# Mutating a nanobody against a bacterial TfoX C-terminal domain-containing protein

Target, a bacterial TfoX C-terminal domain-containing protein: MPIDTRPVGQLKNIGPTVARRLMEIGVITRQDLEAVGPAAAYRHISANHPGKHLPVCYYLYSLEGALRDQHWNEIPEEVKRTLQEQVV

Starting nanobody, numbered sequentially rather than by an antibody scheme: DVQLVESGGGLVQPGGSLRLSCAASGFTLSTYTTSWFRQAPGKEREFIGAIHKGNGRAYYADSEKGRFTISRDNSKNTLYLQMNSLRPEDTAVYYCAAIRLDPRDPGRRIAYWGQGTLVTVSS

Modelled complex:
């Protein structure tokens, strides 16, 4: 598929709450999420919800897994490390 | 000057309908993902749905039950929200927004917001 326009709520690991928070920042489709990347998406979501505790690792792994079509708990440890470095 | 102005709010009886408008000036709506939100008293702002900048399709929050329809008229640079079968719990201030992200700079989100229009659903 040259362009994947699936809504973010149809992606693996992404339930209604995360999908809503992505759409609130303008990330509607898989293509949008891929263009922004998990770290930047988390930063925008966090900025949009000041004072809320939004678990950074859960968001990073769920979003990366959504792009990989992988369960969030199956993300390789090297990838997890790289994602964590992008938000620090 | 960039501006979004909502209109069409008011008092309506349960079961009634309203159409909200959001007129943009100073920029082209279709180059942004354009969205409706609402905020009821004492509650967090709630996403209703959006028209995607790329494909022009409407996407709705999962909690929305198919009573609301979002559309855009590019010739009038205006976003619409058609609300049907209104209930008292739909009482809120309704906001439109136009959002564009820069994926190369996470601090660069362009978001324009309207002032809001009040919808009251009451007998």

All structures and outcomes here are computed predictions, untested by experiment.

## Ile99Ser

Relative to the parent sequence, here the starting nanobody, is the Ile99Ser candidate predicted to bind more tightly or more loosely?

Prediction: Far more loosely. Ile99, in the binder's CDR3, only grazes the target's Glu24, Ile25 and Gly26, yet with serine the nanobody cannot be placed reliably. Isoleucine may supply nonpolar bulk that supports the loop, which a small polar side chain cannot do. Ile99 stays.

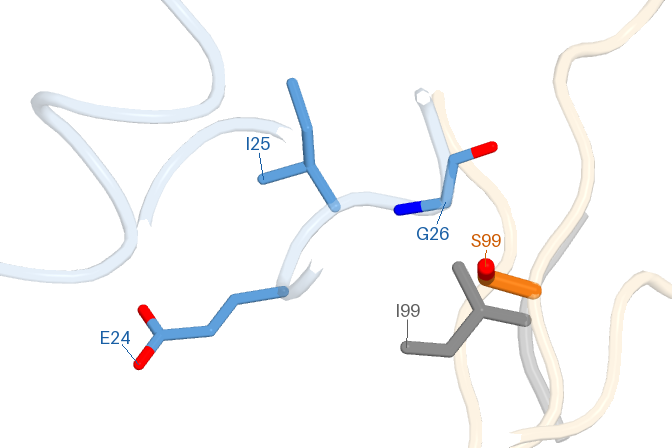
Ile99Ser, with the old side chain in gray, the new one in orange and the target's Glu24, Ile25 and Gly26 in blue. Dashes in these pictures mark polar contacts in a single prediction; the description keeps to bonds found in a majority of the models.

## Arg109Thr

If Arg109Thr is introduced into CDR3, does predicted binding go down?

Prediction: Yes, it drops. Arginine lightly touches the target's Glu24, Ile25, His44 and Asn48, whereas threonine only brushes His44. The shorter side chain probably lacks the reach to cover this patch. The mutation is discarded.

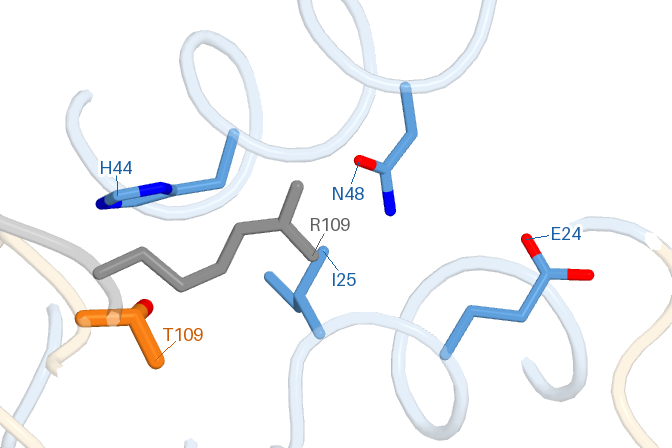
Arg109Thr beside the target's Glu24, Ile25, His44 and Asn48.

## Thr33Trp

How does Thr33Trp, in CDR1, alter the way the binder is expected to recognise the target?

Prediction: Recognition worsens greatly. Threonine rests against Ile28 in a target loop, while the tryptophan candidate has no dependable modelled position on the target. The large indole ring plausibly finds no room here. Thr33 stays.

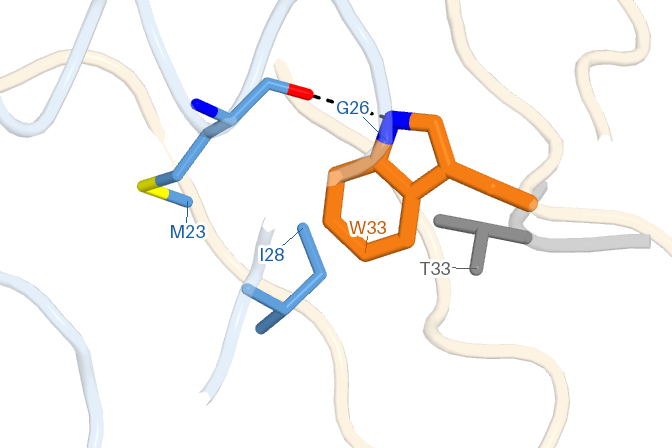
Thr33Trp with the target's Met23, Gly26 and Ile28.

## Thr33Pro

Compared with the parent sequence, is the Thr33Pro candidate modelled as a tighter or a looser binder?

Prediction: Looser. Proline lies against the target's Gly26 instead of Ile28. The binder's Ile99 gains packing on target Ile25, but binder Glu44 loses its salt bridge to target Lys52, and binder His52 stops packing against target Asp32. Proline's constrained backbone may reshape CDR1 and shift the fit. The mutation is not kept.

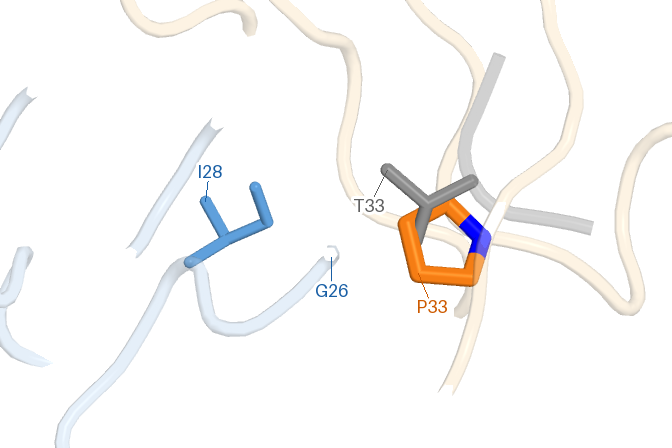
Thr33Pro near the target's Gly26 and Ile28.

## Ile99Phe

Does introducing Ile99Phe lower predicted binding?

Prediction: Yes, it falls. Phenylalanine packs against the target's Gly26, which isoleucine only grazes, but target His44 loses both its packing with binder Leu101 and its backbone hydrogen bond with binder Pro106. The ring seems to make a local contact at the expense of the rest of CDR3. Ile99 remains.

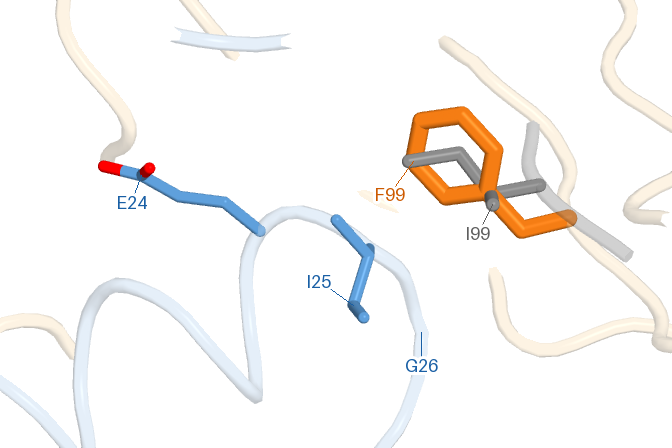
Ile99Phe with the target's Glu24, Ile25 and Gly26.

## Arg109Leu

What does Arg109Leu do to modelled recognition of the target?

Prediction: Recognition is essentially unchanged. Leucine packs against the target's Ile25 and His44, where arginine makes only light contact. The backbone hydrogen bond to His44 passes from binder Pro106 to Gly107, while the binder's Leu101 and Pro103 lose their packing on target His44 and Ala35, respectively. Gains and losses may cancel, and the positive charge appears dispensable. The parent sequence keeps Arg109.

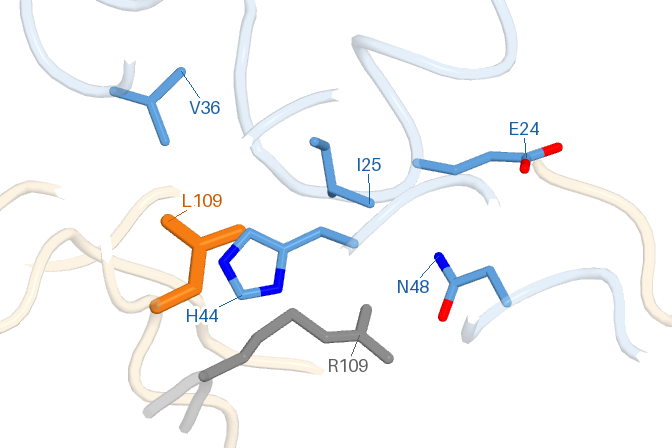
Arg109Leu among the target's Glu24, Ile25, Val36, His44 and Asn48.

## Pro103Asn

Is the Pro103Asn candidate expected to bind more tightly or more loosely than the parent sequence?

Prediction: Neither; computed affinity is about the same. This CDR3 proline sits against the target's Ala35, which asparagine only skims. That small nonpolar contact apparently contributes little. Pro103 is retained.

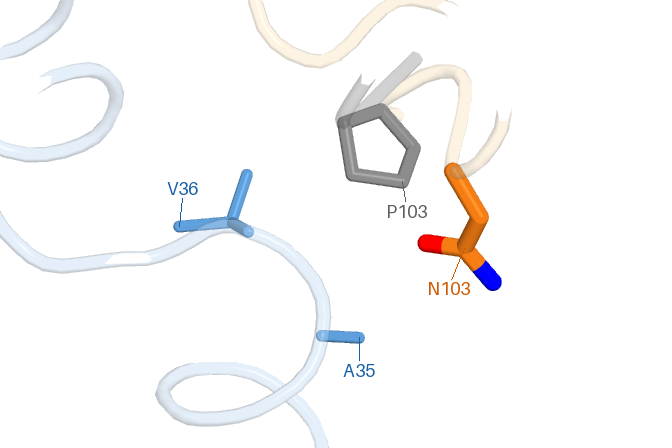
Pro103Asn beside the target's Ala35 and Val36.

## Lys53Ser

With Lys53Ser in CDR2, does predicted binding go down?

Prediction: No, it holds steady. Lysine forms a salt bridge with the target's Asp32, whereas serine makes no lasting contact, and binder Pro103 also loses its packing on target Ala35. The salt bridge may be worth little, as often happens when water competes for the charges. The parent sequence is unchanged.

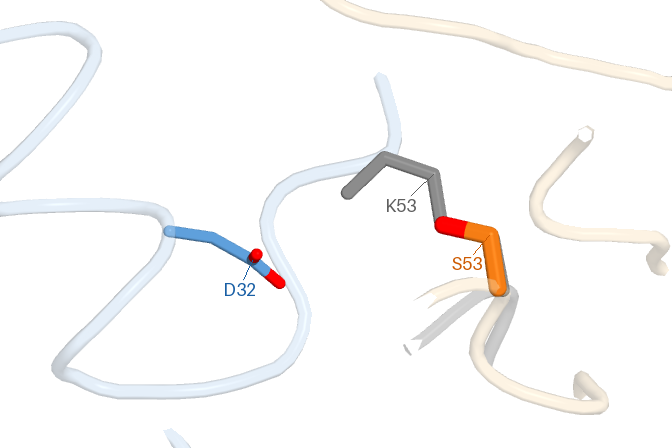
Lys53Ser with the target's Asp32.

## Tyr59Met

How does Tyr59Met, in CDR2, affect predicted recognition?

Prediction: Recognition becomes far worse. Tyrosine lies against the target's loop residues Pro7 and Ile28, and with methionine no convincing bound arrangement emerges. A flat, rigid ring probably bridges these nonpolar side chains in a way that a flexible chain cannot. Tyr59 stays.

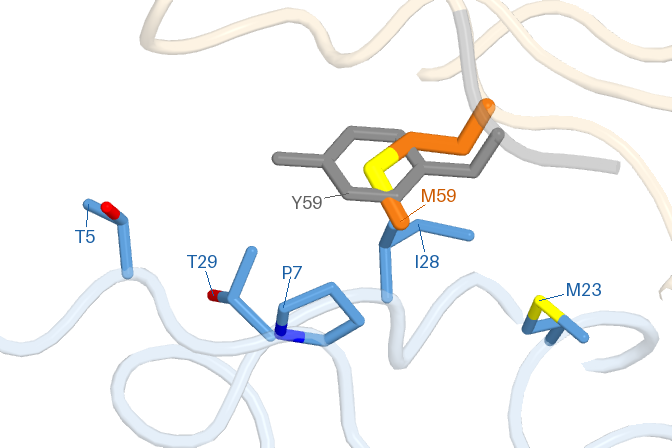
Tyr59Met among the target's Thr5, Pro7, Met23, Ile28 and Thr29.

## Thr33Ile

Relative to the parent sequence, is the Thr33Ile candidate computed to be a tighter or a looser binder?

Prediction: Looser. Isoleucine keeps the contact with target Ile28 and adds Gly26. However, the binder's Phe47 and His52 lose packing on target Glu24 and Thr29, respectively, and binder Lys53 loses its salt bridge to target Asp32. Together with tryptophan and proline, this suggests a site closely matched to threonine's size and shape. The mutation is dropped.

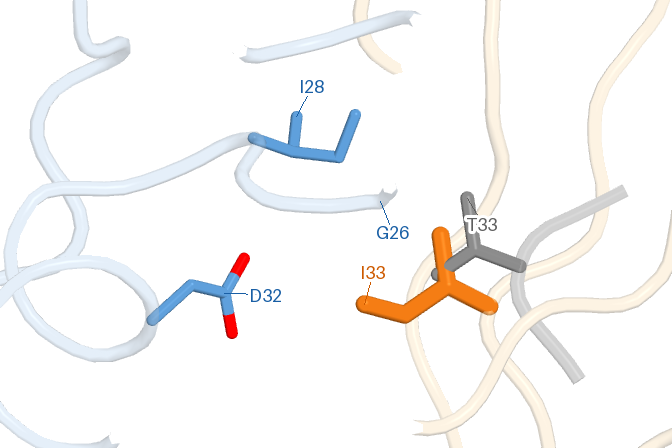
Thr33Ile near the target's Gly26, Ile28 and Asp32.

## Ile99Arg

If the binder carries Ile99Arg, does modelled binding decline?

Prediction: Yes, it declines. Arginine packs against the target's Glu24 and Ile25 and hydrogen bonds to the Glu24 backbone, engaging more closely than isoleucine, while binder Pro103 loses its packing on target Ala35. These contacts do not explain the result. Since serine and phenylalanine also fare poorly, the position may need a medium-sized aliphatic residue. Ile99 is kept.

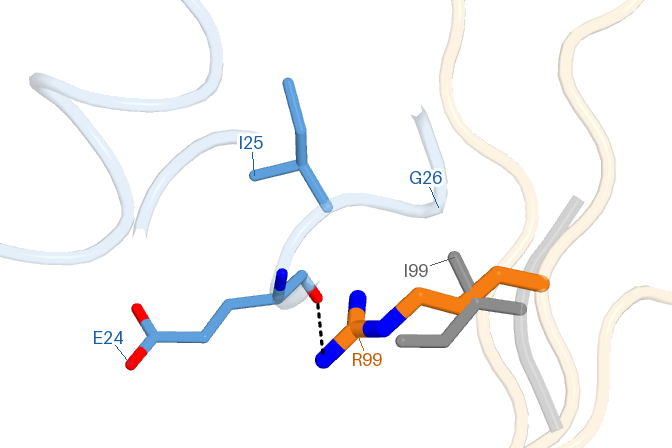
Ile99Arg beside the target's Glu24, Ile25 and Gly26.

## Leu101Arg

How is Leu101Arg, in CDR3, expected to change recognition of the target?

Prediction: Recognition worsens. Leucine nestles against the target's helical residues Ile25, Val36 and His44, whereas arginine merely brushes Ala35 and Val36. Binder Lys53 loses its salt bridge and Pro103 its packing, although binder Ile99 gains packing on target Ile25 and Gly107 replaces Pro106 in the backbone bond to target His44. A charged group probably suits this largely nonpolar patch poorly. The candidate is set aside.

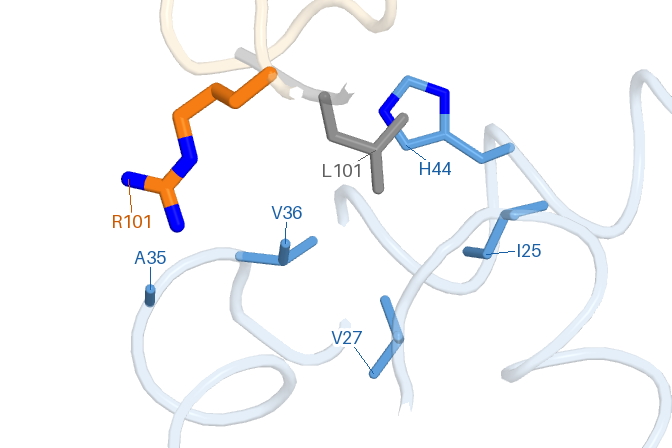
Leu101Arg with the target's Ile25, Val27, Ala35, Val36 and His44.

## Leu101Trp

Is the Leu101Trp candidate predicted to hold the target more tightly or more loosely than the parent sequence does?

Prediction: More tightly. Tryptophan keeps leucine's packing on the target's Ile25, Val36 and His44, reaches Val27, and hydrogen bonds to the Ile25 backbone. The indole likely suits this patch because it pairs a broad nonpolar face with an NH donor.

Nearby, binder Ile99 settles against target Ile25 and Gly26. Binder Gly107 takes over the backbone bond to target His44 from Pro106, and binder Pro103 gives up its packing on target Ala35. This candidate becomes the parent sequence.

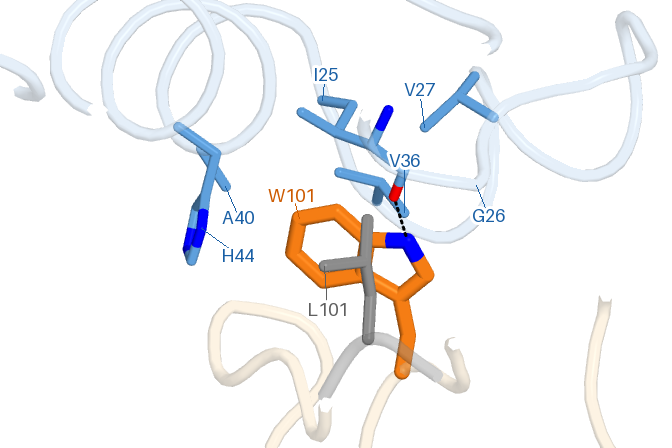
Leu101Trp among the target's Ile25, Gly26, Val27, Val36, Ala40 and His44.

## Lys53Trp

If Lys53Trp is added, does predicted binding go down?

Prediction: No, it goes up. In the current parent sequence, lysine hardly reaches the target's Asp32. Tryptophan hydrogen bonds to that residue and leans on neighbouring Gln31. The binder's Tyr59 gains a hydrogen bond to the backbone of target Thr5 and packing on Thr29, while binder Phe47 and Asp62 lose packing on target Arg20 and Pro16, respectively.

Because serine makes little difference here in the starting design, the benefit probably comes from adding the indole rather than removing the charge. Lys53Trp is carried forward alongside Leu101Trp.

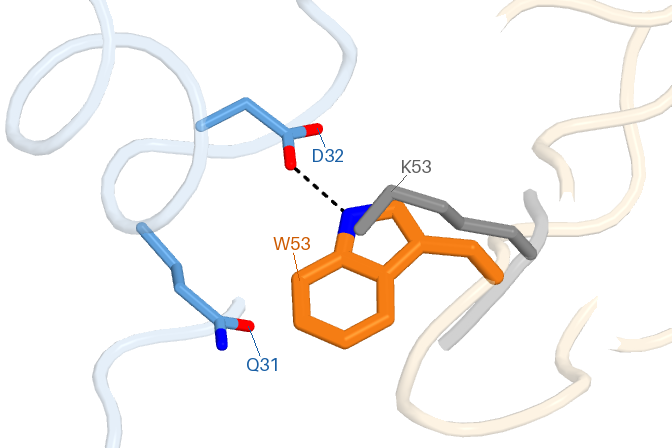
Lys53Trp beside the target's Gln31 and Asp32.

## Pro106Ser

How does Pro106Ser, in CDR3, alter modelled recognition?

Prediction: Recognition stays much the same. Proline now rests on the target's Val36. Serine preserves that contact and adds a hydrogen bond to the Val36 backbone, which may only repay the cost of giving up bonds to water. Pro106 stays.

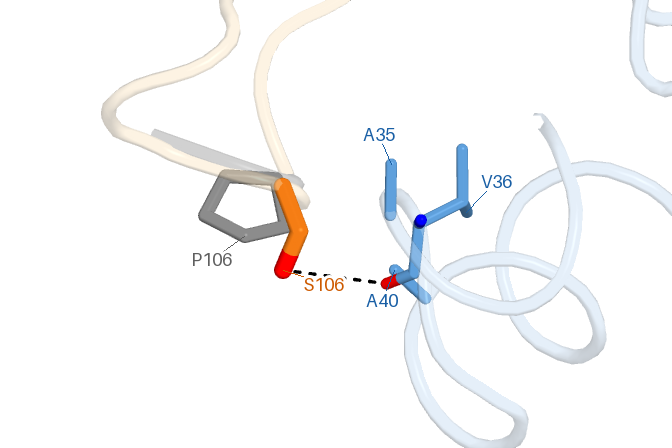
Pro106Ser with the target's Ala35, Val36 and Ala40.

## Pro106Asp

Against the parent sequence, is the Pro106Asp candidate expected to be a tighter or a looser binder?

Prediction: Neither; modelled affinity roughly matches. Aspartate gives up proline's packing on target Val36 and finds no stable partner, suggesting that this contact carries little of the interface. The mutation is not adopted.

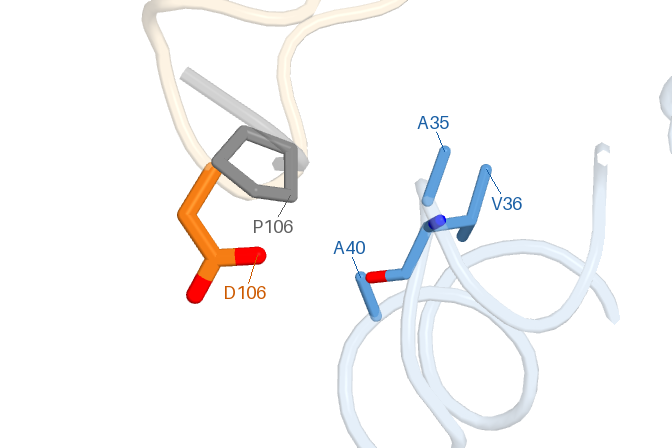
Pro106Asp near the target's Ala35, Val36 and Ala40.

## Pro106Thr

Does Pro106Thr reduce computed binding?

Prediction: No, it stays about level. Threonine packs against the target's Ala35 as well as proline's partner, Val36. With neither added nor lost contacts making much difference, binder position 106 appears tolerant. The parent sequence keeps proline.

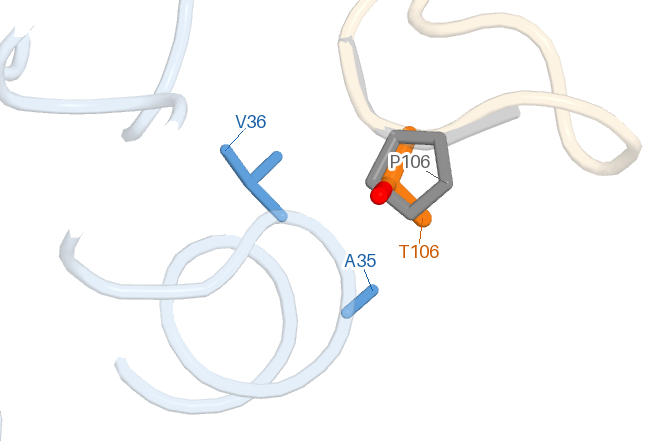
Pro106Thr beside the target's Ala35 and Val36.

## Trp101Arg

What effect does Trp101Arg have on predicted recognition?

Prediction: Recognition worsens sharply. Arginine lies only against the target's Ala35, forfeiting tryptophan's packing on Ile25, Val27, Val36 and His44 and its hydrogen bond to the Ile25 backbone. As with Leu101Arg, the likely cause is that a flexible, charged side chain leaves the nonpolar patch uncovered. Trp101 stays.

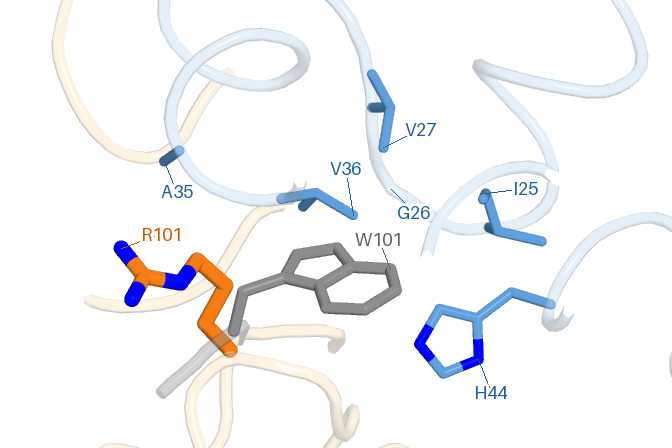
Trp101Arg among the target's Ile25, Gly26, Val27, Ala35, Val36 and His44.

## Gly54Asp

Relative to the parent sequence, is the Gly54Asp candidate predicted to bind more tightly or more loosely?

Prediction: More tightly. This CDR2 glycine has no persistent contact with the target, whereas aspartate packs against target Gln31 and hydrogen bonds to it. The binder's Arg57 also gains a hydrogen bond to target Thr5. A carboxylate is a good acceptor for glutamine's amide, so the new side chain may help anchor CDR2. The mutation is kept.

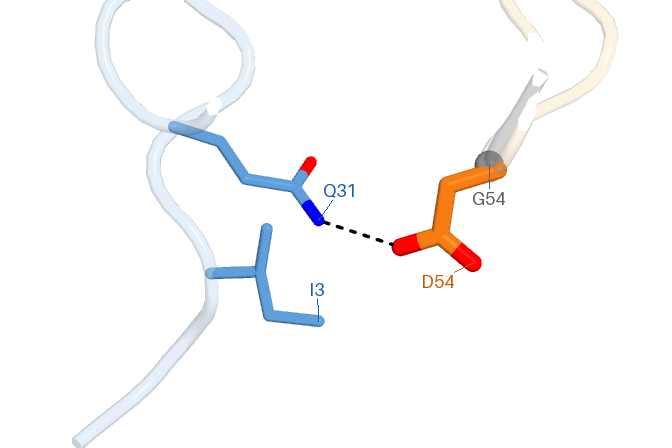
Gly54Asp with the target's Ile3 and Gln31.

## Leu101Trp, Lys53Trp and Gly54Asp together

The best design overall carries these three mutations. It is predicted to bind far better than the starting nanobody, and its interface is modelled with confidence.

Final sequence: DVQLVESGGGLVQPGGSLRLSCAASGFTLSTYTTSWFRQAPGKEREFIGAIHWDNGRAYYADSEKGRFTISRDNSKNTLYLQMNSLRPEDTAVYYCAAIRWDPRDPGRRIAYWGQGTLVTVSS

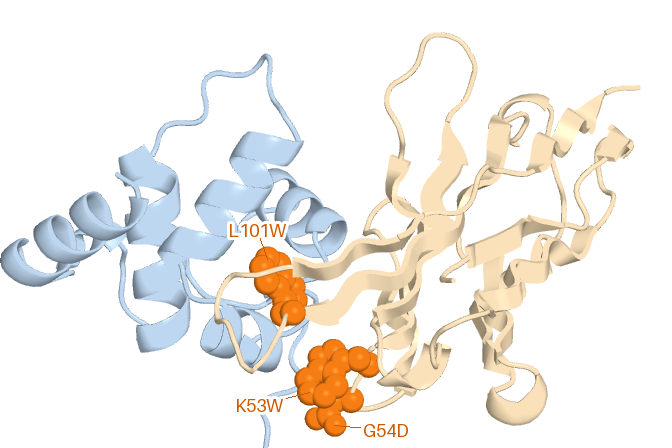
The final complex, with the target in pale blue, the binder in pale orange and the side chains that differ from the start as orange spheres.

## What this target wants from a binder

In CDR3, the predictions favor a large aromatic residue at binder position 101, where tryptophan covers the target's Ile25, Val27, Val36 and His44 and bonds to the Ile25 backbone. Beside it, they favor isoleucine at 99 and a side chain at 109 long enough to reach target Ile25 and His44, either arginine or leucine.

In CDR2, they favor hydrogen bonding to the target's helical Gln31 and Asp32, supplied by the binder's Asp54 and Trp53. Around target Ile28, they favor the binder's aromatic Tyr59 and, from CDR1, its compact Thr33. Binder His52 also meets target Ile28, Thr29 and Asp32, and framework Phe37 and Phe47 rest on target Glu24 and Met23, though no candidate tests these three positions.

Binder positions 103 and 106 tolerate the polar replacements tried, without benefit. The predictions argue against arginine at 101, methionine at 59 and threonine at 109, against tryptophan, proline or isoleucine at 33, and against serine, phenylalanine or arginine at 99. Several of these add a local contact and still fare worse, so a mutation is best judged by its modelled effect on the whole interface.